User: How does this nanobody sit on its target, a NadR/Ttd14 AAA domain-containing protein from the DPANN group?

Target: MYKIGLISTHGTGKTTLAYTIAGEFKKQGIKVKPIAEMATIAIERGFPINKGTTLEAQGWIFHTQSSLELEAEMYNYEVCICDRTVFDNFVYMINSLGEQKEYLEMVLGHMKLHPYNKLYLIPITNDEKELQEDGVRDTDLNFQRQIDIKLRNLLQDLKIEYIELPKPKSKDTLRQEWTKLIIENTLKDLGRKTLFDFDNKQDL

Starting nanobody: QVQLQESGGGLVQAGGSLRLSCAASGNSLSGYATGWYRQAPGKEREFVAGIYSGITEYADSVKGRFTISRDNAKNTVYLQMNSLKPEDTAVYYCAAKDFKADKTYWGQGTQVTVSS

Modelled complex:
Amino acid sequence: MYKIGLISTHGTGKTTLAYTIAGEFKKQGIKVKPIAEMATIAIERGFPINKGTTLEAQGWIFHTQSSLELEAEMYNYEVCICDRTVFDNFVYMINSLGEQKEYLEMVLGHMKLHPYNKLYLIPITNDEKELQEDGVRDTDLNFQRQIDIKLRNLLQDLKIEYIELPKPKSKDTLRQEWTKLIIENTLKDLGRKTLFDFDNKQDL
Amino acid sequence: QVQLQESGGGLVQAGGSLRLSCAASGNSLSGYATGWYRQAPGKEREFVAGIYSGITEYADSVKGRFTISRDNAKNTVYLQMNSLKPEDTAVYYCAAKDFKADKTYWGQGTQVTVSS
Repeated sequence: MYKIGLISTHGTGKTTLAYTIAGEFKKQGIKVKPIAEMATIAIERGFPINKGTTLEAQGWIFHTQSSLELEAEMYNYEVCICDRTVFDNFVYMINSLGEQKEYLEMVLGHMKLHPYNKLYLIPITNDEKELQEDGVRDTDLNFQRQIDIKLRNLLQDLKIEYIELPKPKSKDTLRQEWTKLIIENTLKDLGRKTLFDFDNKQDL
Repeated sequence: QVQLQESGGGLVQAGGSLRLSCAASGNSLSGYATGWYRQAPGKEREFVAGIYSGITEYADSVKGRFTISRDNAKNTVYLQMNSLKPEDTAVYYCAAKDFKADKTYWGQGTQVTVSS
């Protein structure tokens, strides 16, 4: 299974991108599994994920993410698109609880045994309207930036390979430019023809 | 299956403009990648422009001069060609790719001739 990890701080449009890409692969006849953000499911269950969070709540996020990724392998999906990974969920864990050496070892072990074929880092947009539509306050904008800095620092410190998505020329092209990049990279890695590879040389 | 019919070719002076149209019938172009190829006499067919879900791609030789677009209501793909040069002289072919069948459908082509 080809496993795509979308990593970012919150409020970057990651969920919309994940489902847009999943829809495009499905139109192409690729068996695709989107994995939802575990923090959203944790909130729905009444688990504290930020203020008042616990090692058990954050551990549940890690283990559930890991389990669903393994389950997707068992169902013979061709592509899996993760709306967060064990890695960026770990950044939220240590931001709230401080250093977690044993969970870091589990995260790195999961990534070694069950690697993401590509990790895509989504940059912050300066669109306050997008953040306000998610119910984000000015103090939450500082939280968004803190997570982005920690995520980037930890990627560098652990020498984790990733592709940072280029900042779009406008927000109207944001999904189109990023979607093209991820689809083209995935099609190449799968050994499939790319979006605009028409069979102009096949006469036989 | 999809049938493609090009129109809008002709003779034009260098620096002029033409708009090519590719009307599709037999199926919707929804979910197809569509584009234009061209073939000059004695040369291989070359990519000009493509469009898929609002995503566009252009050959370097036409970037900034040509614009591809699609009207889903008319089931038609367009190629706006501006600042035409004699080297743009070719037969222009419309193409549509069915990803599920891994098959490309071609139009019959339309002649574009750019005089100096």

Advisor: All structures and outcomes here are computed, not measured. With each chain numbered sequentially, binder A33, Y37, A95, K97, T104 and W106 surround target F198, while binder F47, Y52, I55 and E57 meet target F196 in the same loop. CDR2 also reaches the target's helices, hydrogen bonding to E24 and forming a salt bridge with K180.

User: Would the G31->N + Y32->W variant be a stronger or weaker candidate for binding?

Advisor: Stronger, by prediction, so it becomes the current lead. Neither CDR1 position had a steady contact. Now N31 grazes target K27, while W32 still has no regular partner. That hardly explains the gain, and neither edit can be credited alone.

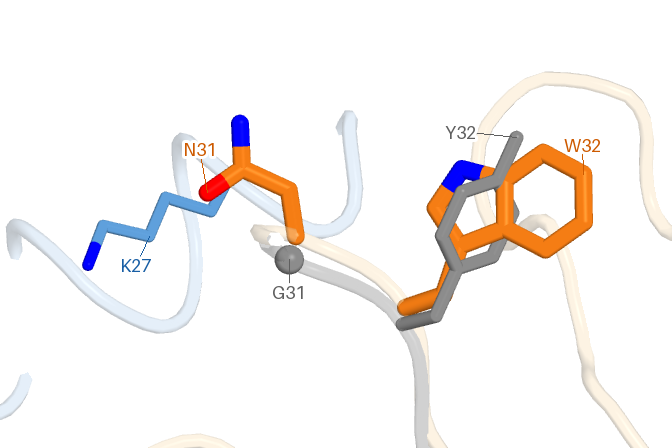
G31->N + Y32->W beside target K27, with old side chains gray, new ones orange and target residues blue. Only one of the repeated predictions is pictured each time, with dashes for its possible hydrogen bonds; the description keeps to bonds found in a majority of the models.

User: Give a verdict on F99->W: tighter, looser or the same?

Advisor: Looser, as modelled. The larger CDR3 ring keeps target Q28 and L195 and adds T194, but binder K97 loses its hydrogen bond to the T194 backbone and sits near the like charge of target K193. The extra bulk may disturb its neighbors.

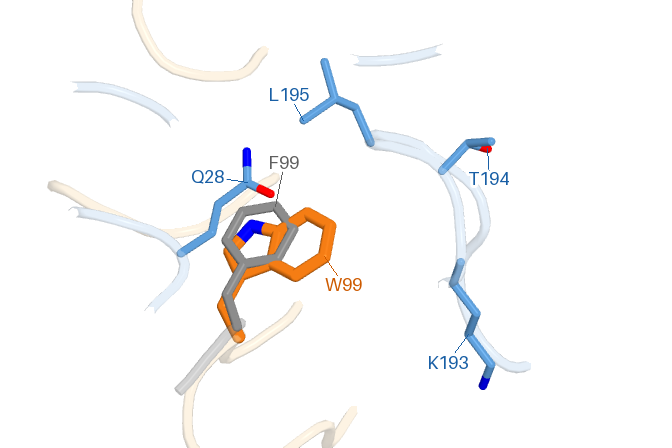
F99->W with target Q28, K193, T194 and L195.

User: True or false: K97->R binds less tightly than the current lead.

Advisor: False; it is predicted to bind more tightly and is carried forward. In CDR3, arginine keeps the contact with target F198 and the T194 backbone bond, gives up the D197 backbone bond, and lies against K193. Its broad, flat end may fit this loop better.

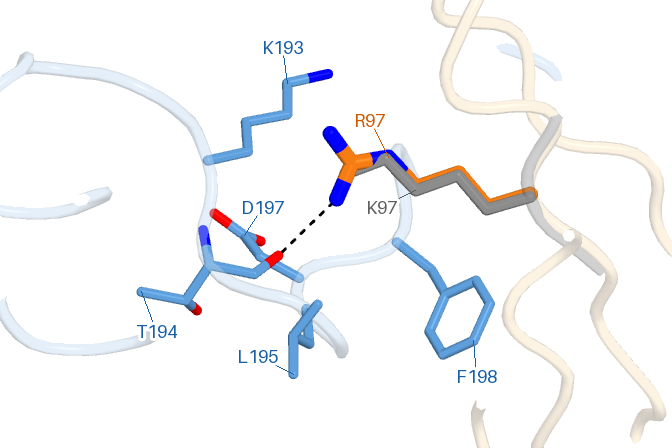
K97->R with target K193, T194, D197 and F198.

User: Is I55->L a stronger or weaker candidate?

Advisor: Neither; the prediction is about equal, so I55 stays. This CDR2 side chain keeps target K180 but trades L195 and F196 for the helical Q176 and T179, perhaps an even exchange.

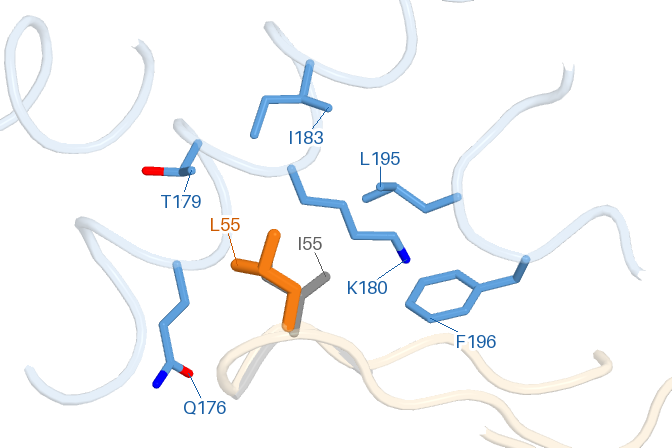
I55->L with target Q176, T179, K180, L195 and F196.

User: What is the verdict on G54->T?

Advisor: About the same predicted binding, so G54 stays. Glycine only brushes target Q176, whereas threonine rests against it, apparently to little benefit.

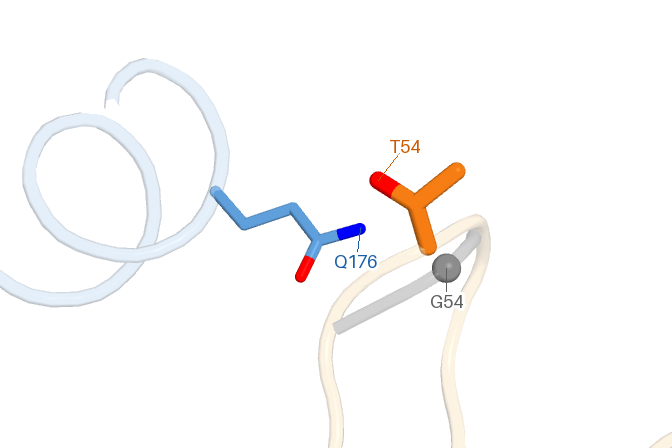
G54->T beside target Q176.

User: True or false: E57->K loosens binding.

Advisor: True, in the prediction. Lysine still touches target K180 and F196, but the salt bridge to K180 is gone, probably a costly charge reversal. Binder T104 and W106 also lose hydrogen bonds to the target's D199 backbone.

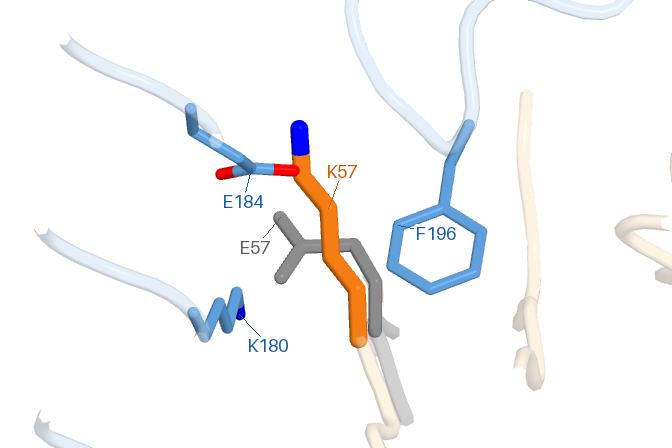
E57->K with target K180, F196 and E184.

User: Would Y52->G + E57->D be stronger or weaker?

Advisor: Weaker, as computed. D57 preserves the salt bridge with target K180. Y52 had bonded to target E24 and covered L195 and F196, whereas glycine scarcely reaches F196. The missing ring is the likelier cause, though the edits are not separated.

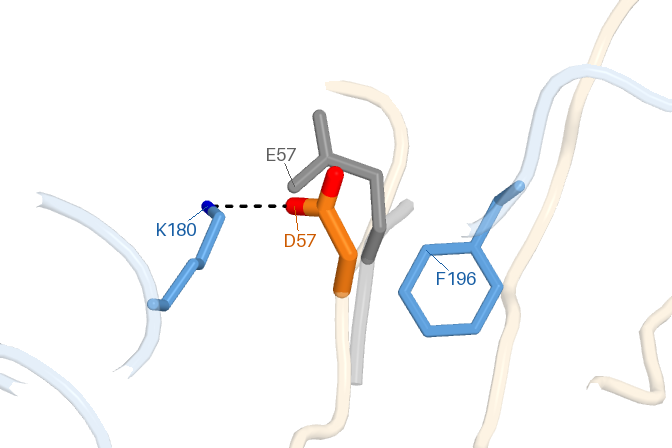
The E57->D edit with target K180 and F196.

User: Tighter, looser or the same for D102->R?

Advisor: Looser is the prediction. This CDR3 aspartate forms a salt bridge with target K193, while arginine puts a positive charge near target R192. Binder R97 also loses its bond to the target's T194 backbone. This basic stretch seems to prefer an acidic partner at binder position 102.

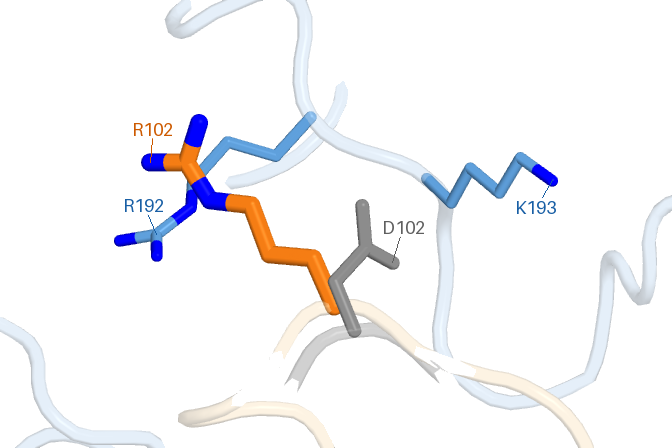
D102->R with target R192 and K193.

User: True or false: G50->L + E57->Q binds less tightly than the current lead.

Advisor: True, and by a large predicted margin. In the current lead, G50 just reaches target F196 and E57 pairs with target K180. The variant cannot be placed reliably, so crowding by leucine and loss of the charge pair are only guesses.

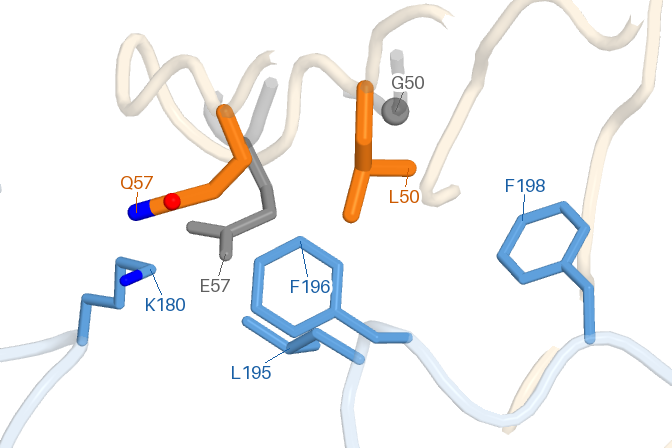
G50->L + E57->Q with target K180, L195, F196 and F198.

User: Does A95->R make a stronger or weaker candidate?

Advisor: Far weaker, as modelled. Alanine, at the base of CDR3, sits against target F198. Arginine instead bonds to the target's D197 backbone and pairs with D203, while binder A33 and R97 also lose F198. The new polar contacts apparently cannot make up for disrupting that ring's pocket.

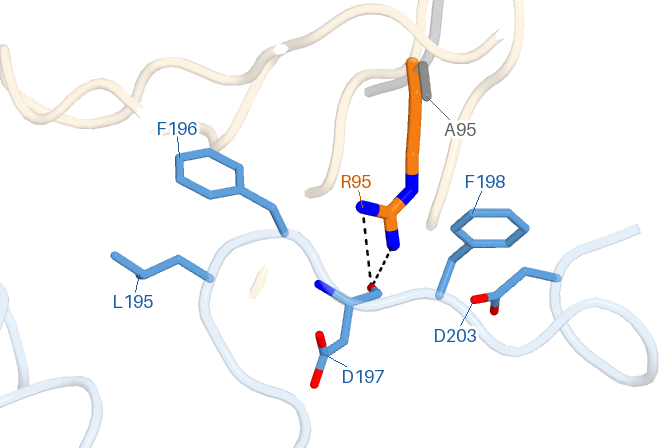
A95->R with target D197, F198 and D203.

User: Your verdict on Y52->F?

Advisor: Tighter, by prediction, and it joins the current lead. Without its hydroxyl, the ring leaves target E24, keeps L195 and F196, and settles against K27 and Q28. That packing seems to be worth more than the lost hydrogen bond.

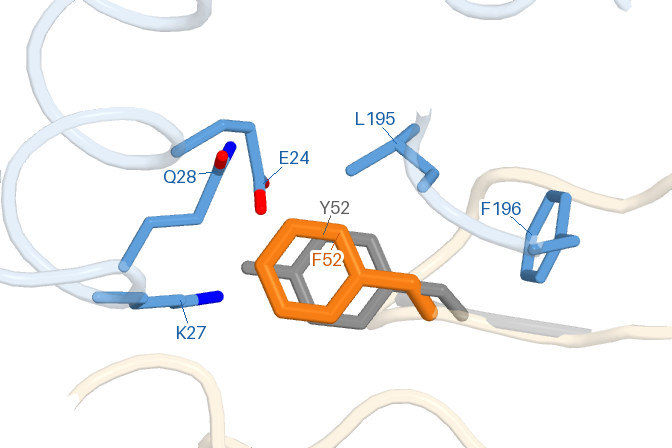
Y52->F with target E24, K27, Q28, L195 and F196.

User: True or false: S53->I + F99->W weakens binding.

Advisor: True; predicted binding is much weaker. S53 hydrogen bonds to target E24 and K27, while isoleucine merely leans on E24. W99 retains target Q28 and L195, but the nanobody shifts and its F52 loses target K27 and Q28. F99->W was already unfavorable in an earlier lead, so isoleucine cannot take all the blame.

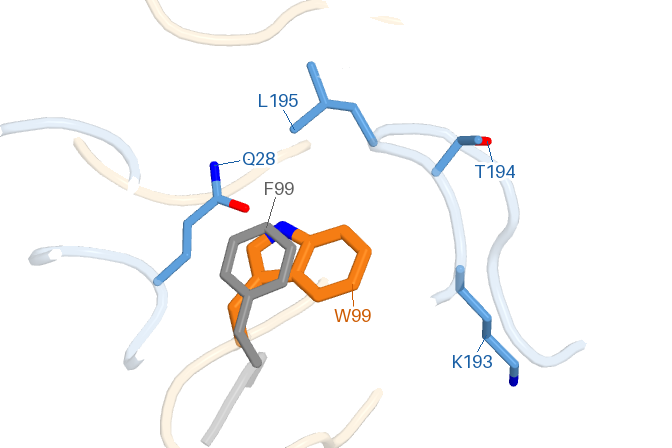
The F99->W edit with target Q28 and L195.

User: Would F52->Y + R97->L be stronger or weaker?

Advisor: Much weaker, as computed. Tyrosine bonds to target E24 and Q28 but leaves K27. Leucine keeps target K193 and F198, yet its side chain cannot bond to the T194 backbone, and binder D102 loses its salt bridge. Both edits may contribute.

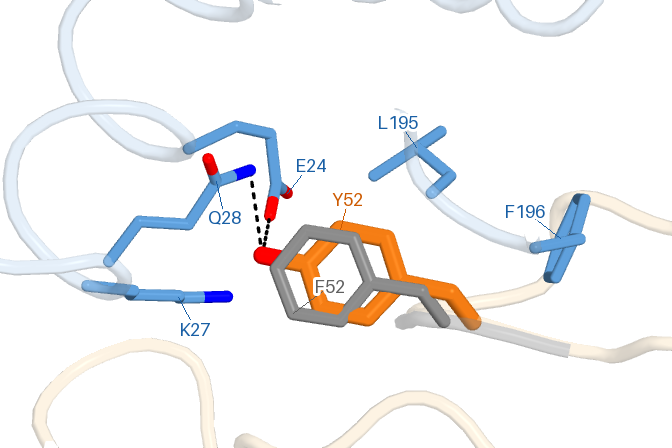
The F52->Y edit with target E24, K27, Q28, L195 and F196.

User: Tighter, looser or the same for A96->L?

Advisor: Looser, in the model. This CDR3 alanine skims target F198, while leucine finds no lasting contact. Binder N31 and K100 lose target K27 and G29 respectively, suggesting an indirect effect on how the loops sit.

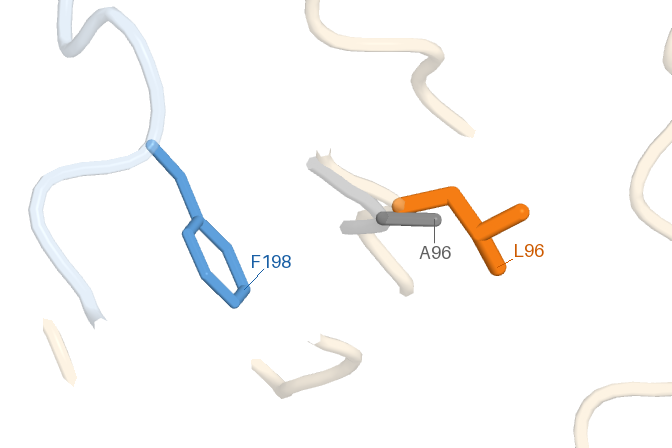
A96->L beside target F198.

User: True or false: F52->R binds less tightly than the current lead.

Advisor: True; it is expected to bind far less tightly. Arginine gains a salt bridge with target E24 and keeps F196, but gives up K27, Q28 and L195. Binder S53 and R97 each lose a hydrogen bond too. A charge pair seems a poor substitute for the ring's packing.

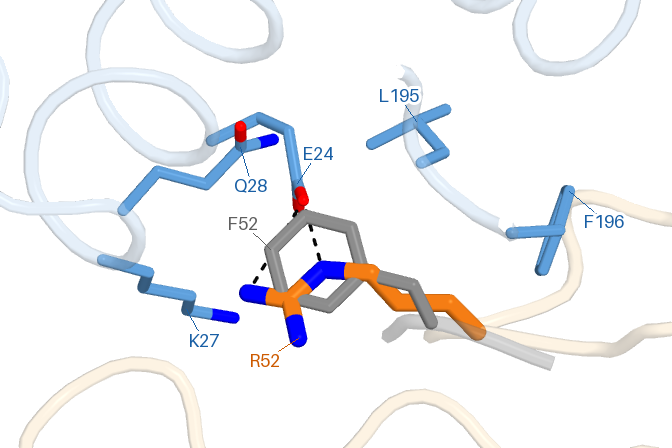
F52->R with target E24, K27, Q28, L195 and F196.

User: Is S53->Y + R97->H a stronger or weaker candidate?

Advisor: Far weaker, by prediction. The edits replace side chains that hydrogen bond to target E24, K27 and the T194 backbone. No dependable binding arrangement emerges, so contacts cannot show which edit matters more.

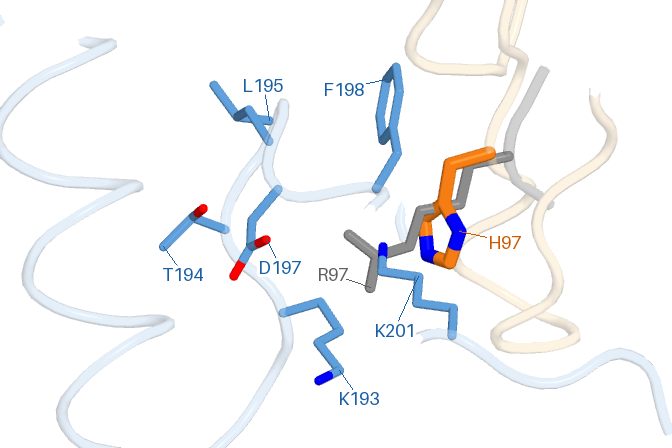
The R97->H edit with target K193, T194 and F198.

User: What is the verdict on N31->D?

Advisor: About the same, as modelled, so N31 stays. Both side chains rest against target K27, and the added negative charge yields no salt bridge.

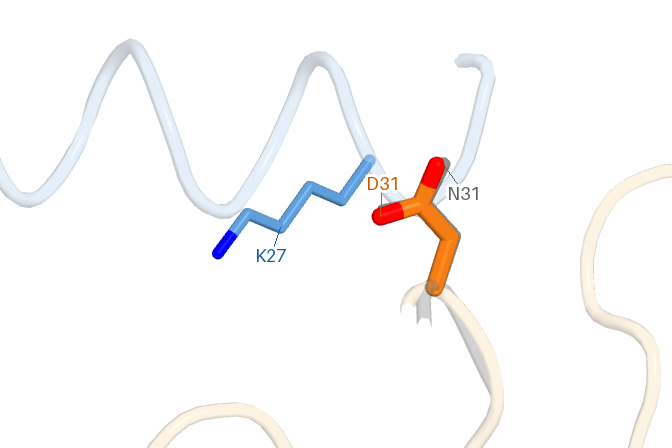
N31->D beside target K27.

User: Which design comes out best, and what does this target want?

Advisor: The best carries G31->N + Y32->W + Y52->F + K97->R. It is predicted to be far better than the start, with moderate confidence in its interface.

Final nanobody: QVQLQESGGGLVQAGGSLRLSCAASGNSLSNWATGWYRQAPGKEREFVAGIFSGITEYADSVKGRFTISRDNAKNTVYLQMNSLKPEDTAVYYCAARDFKADKTYWGQGTQVTVSS

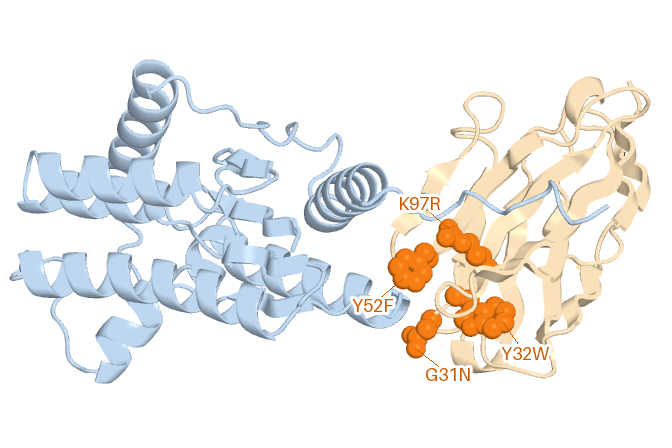
The final complex, with the target pale blue, the binder pale orange and side chains that differ from the start as orange spheres.

The predictions favor enclosing target F196 and F198 with the binder's framework aromatics Y37, F47 and W106 and its small A33 and A95. They favor a nonpolar ring at binder position 52, spanning the target's helix and loop, and arginine at 97 for both packing and a backbone bond. Acidic residues at 57 and 102 suit target K180 and K193. A small hydrogen-bonding residue at 53 also looks useful, though it is only varied alongside other edits.

Binder positions 31, 54 and 55 tolerate the modest swaps tried. The predictions disfavor arginine at 52 or 95, extra bulk at 96 or 99, and positive charge at 57 or 102, even where the edit adds a new contact.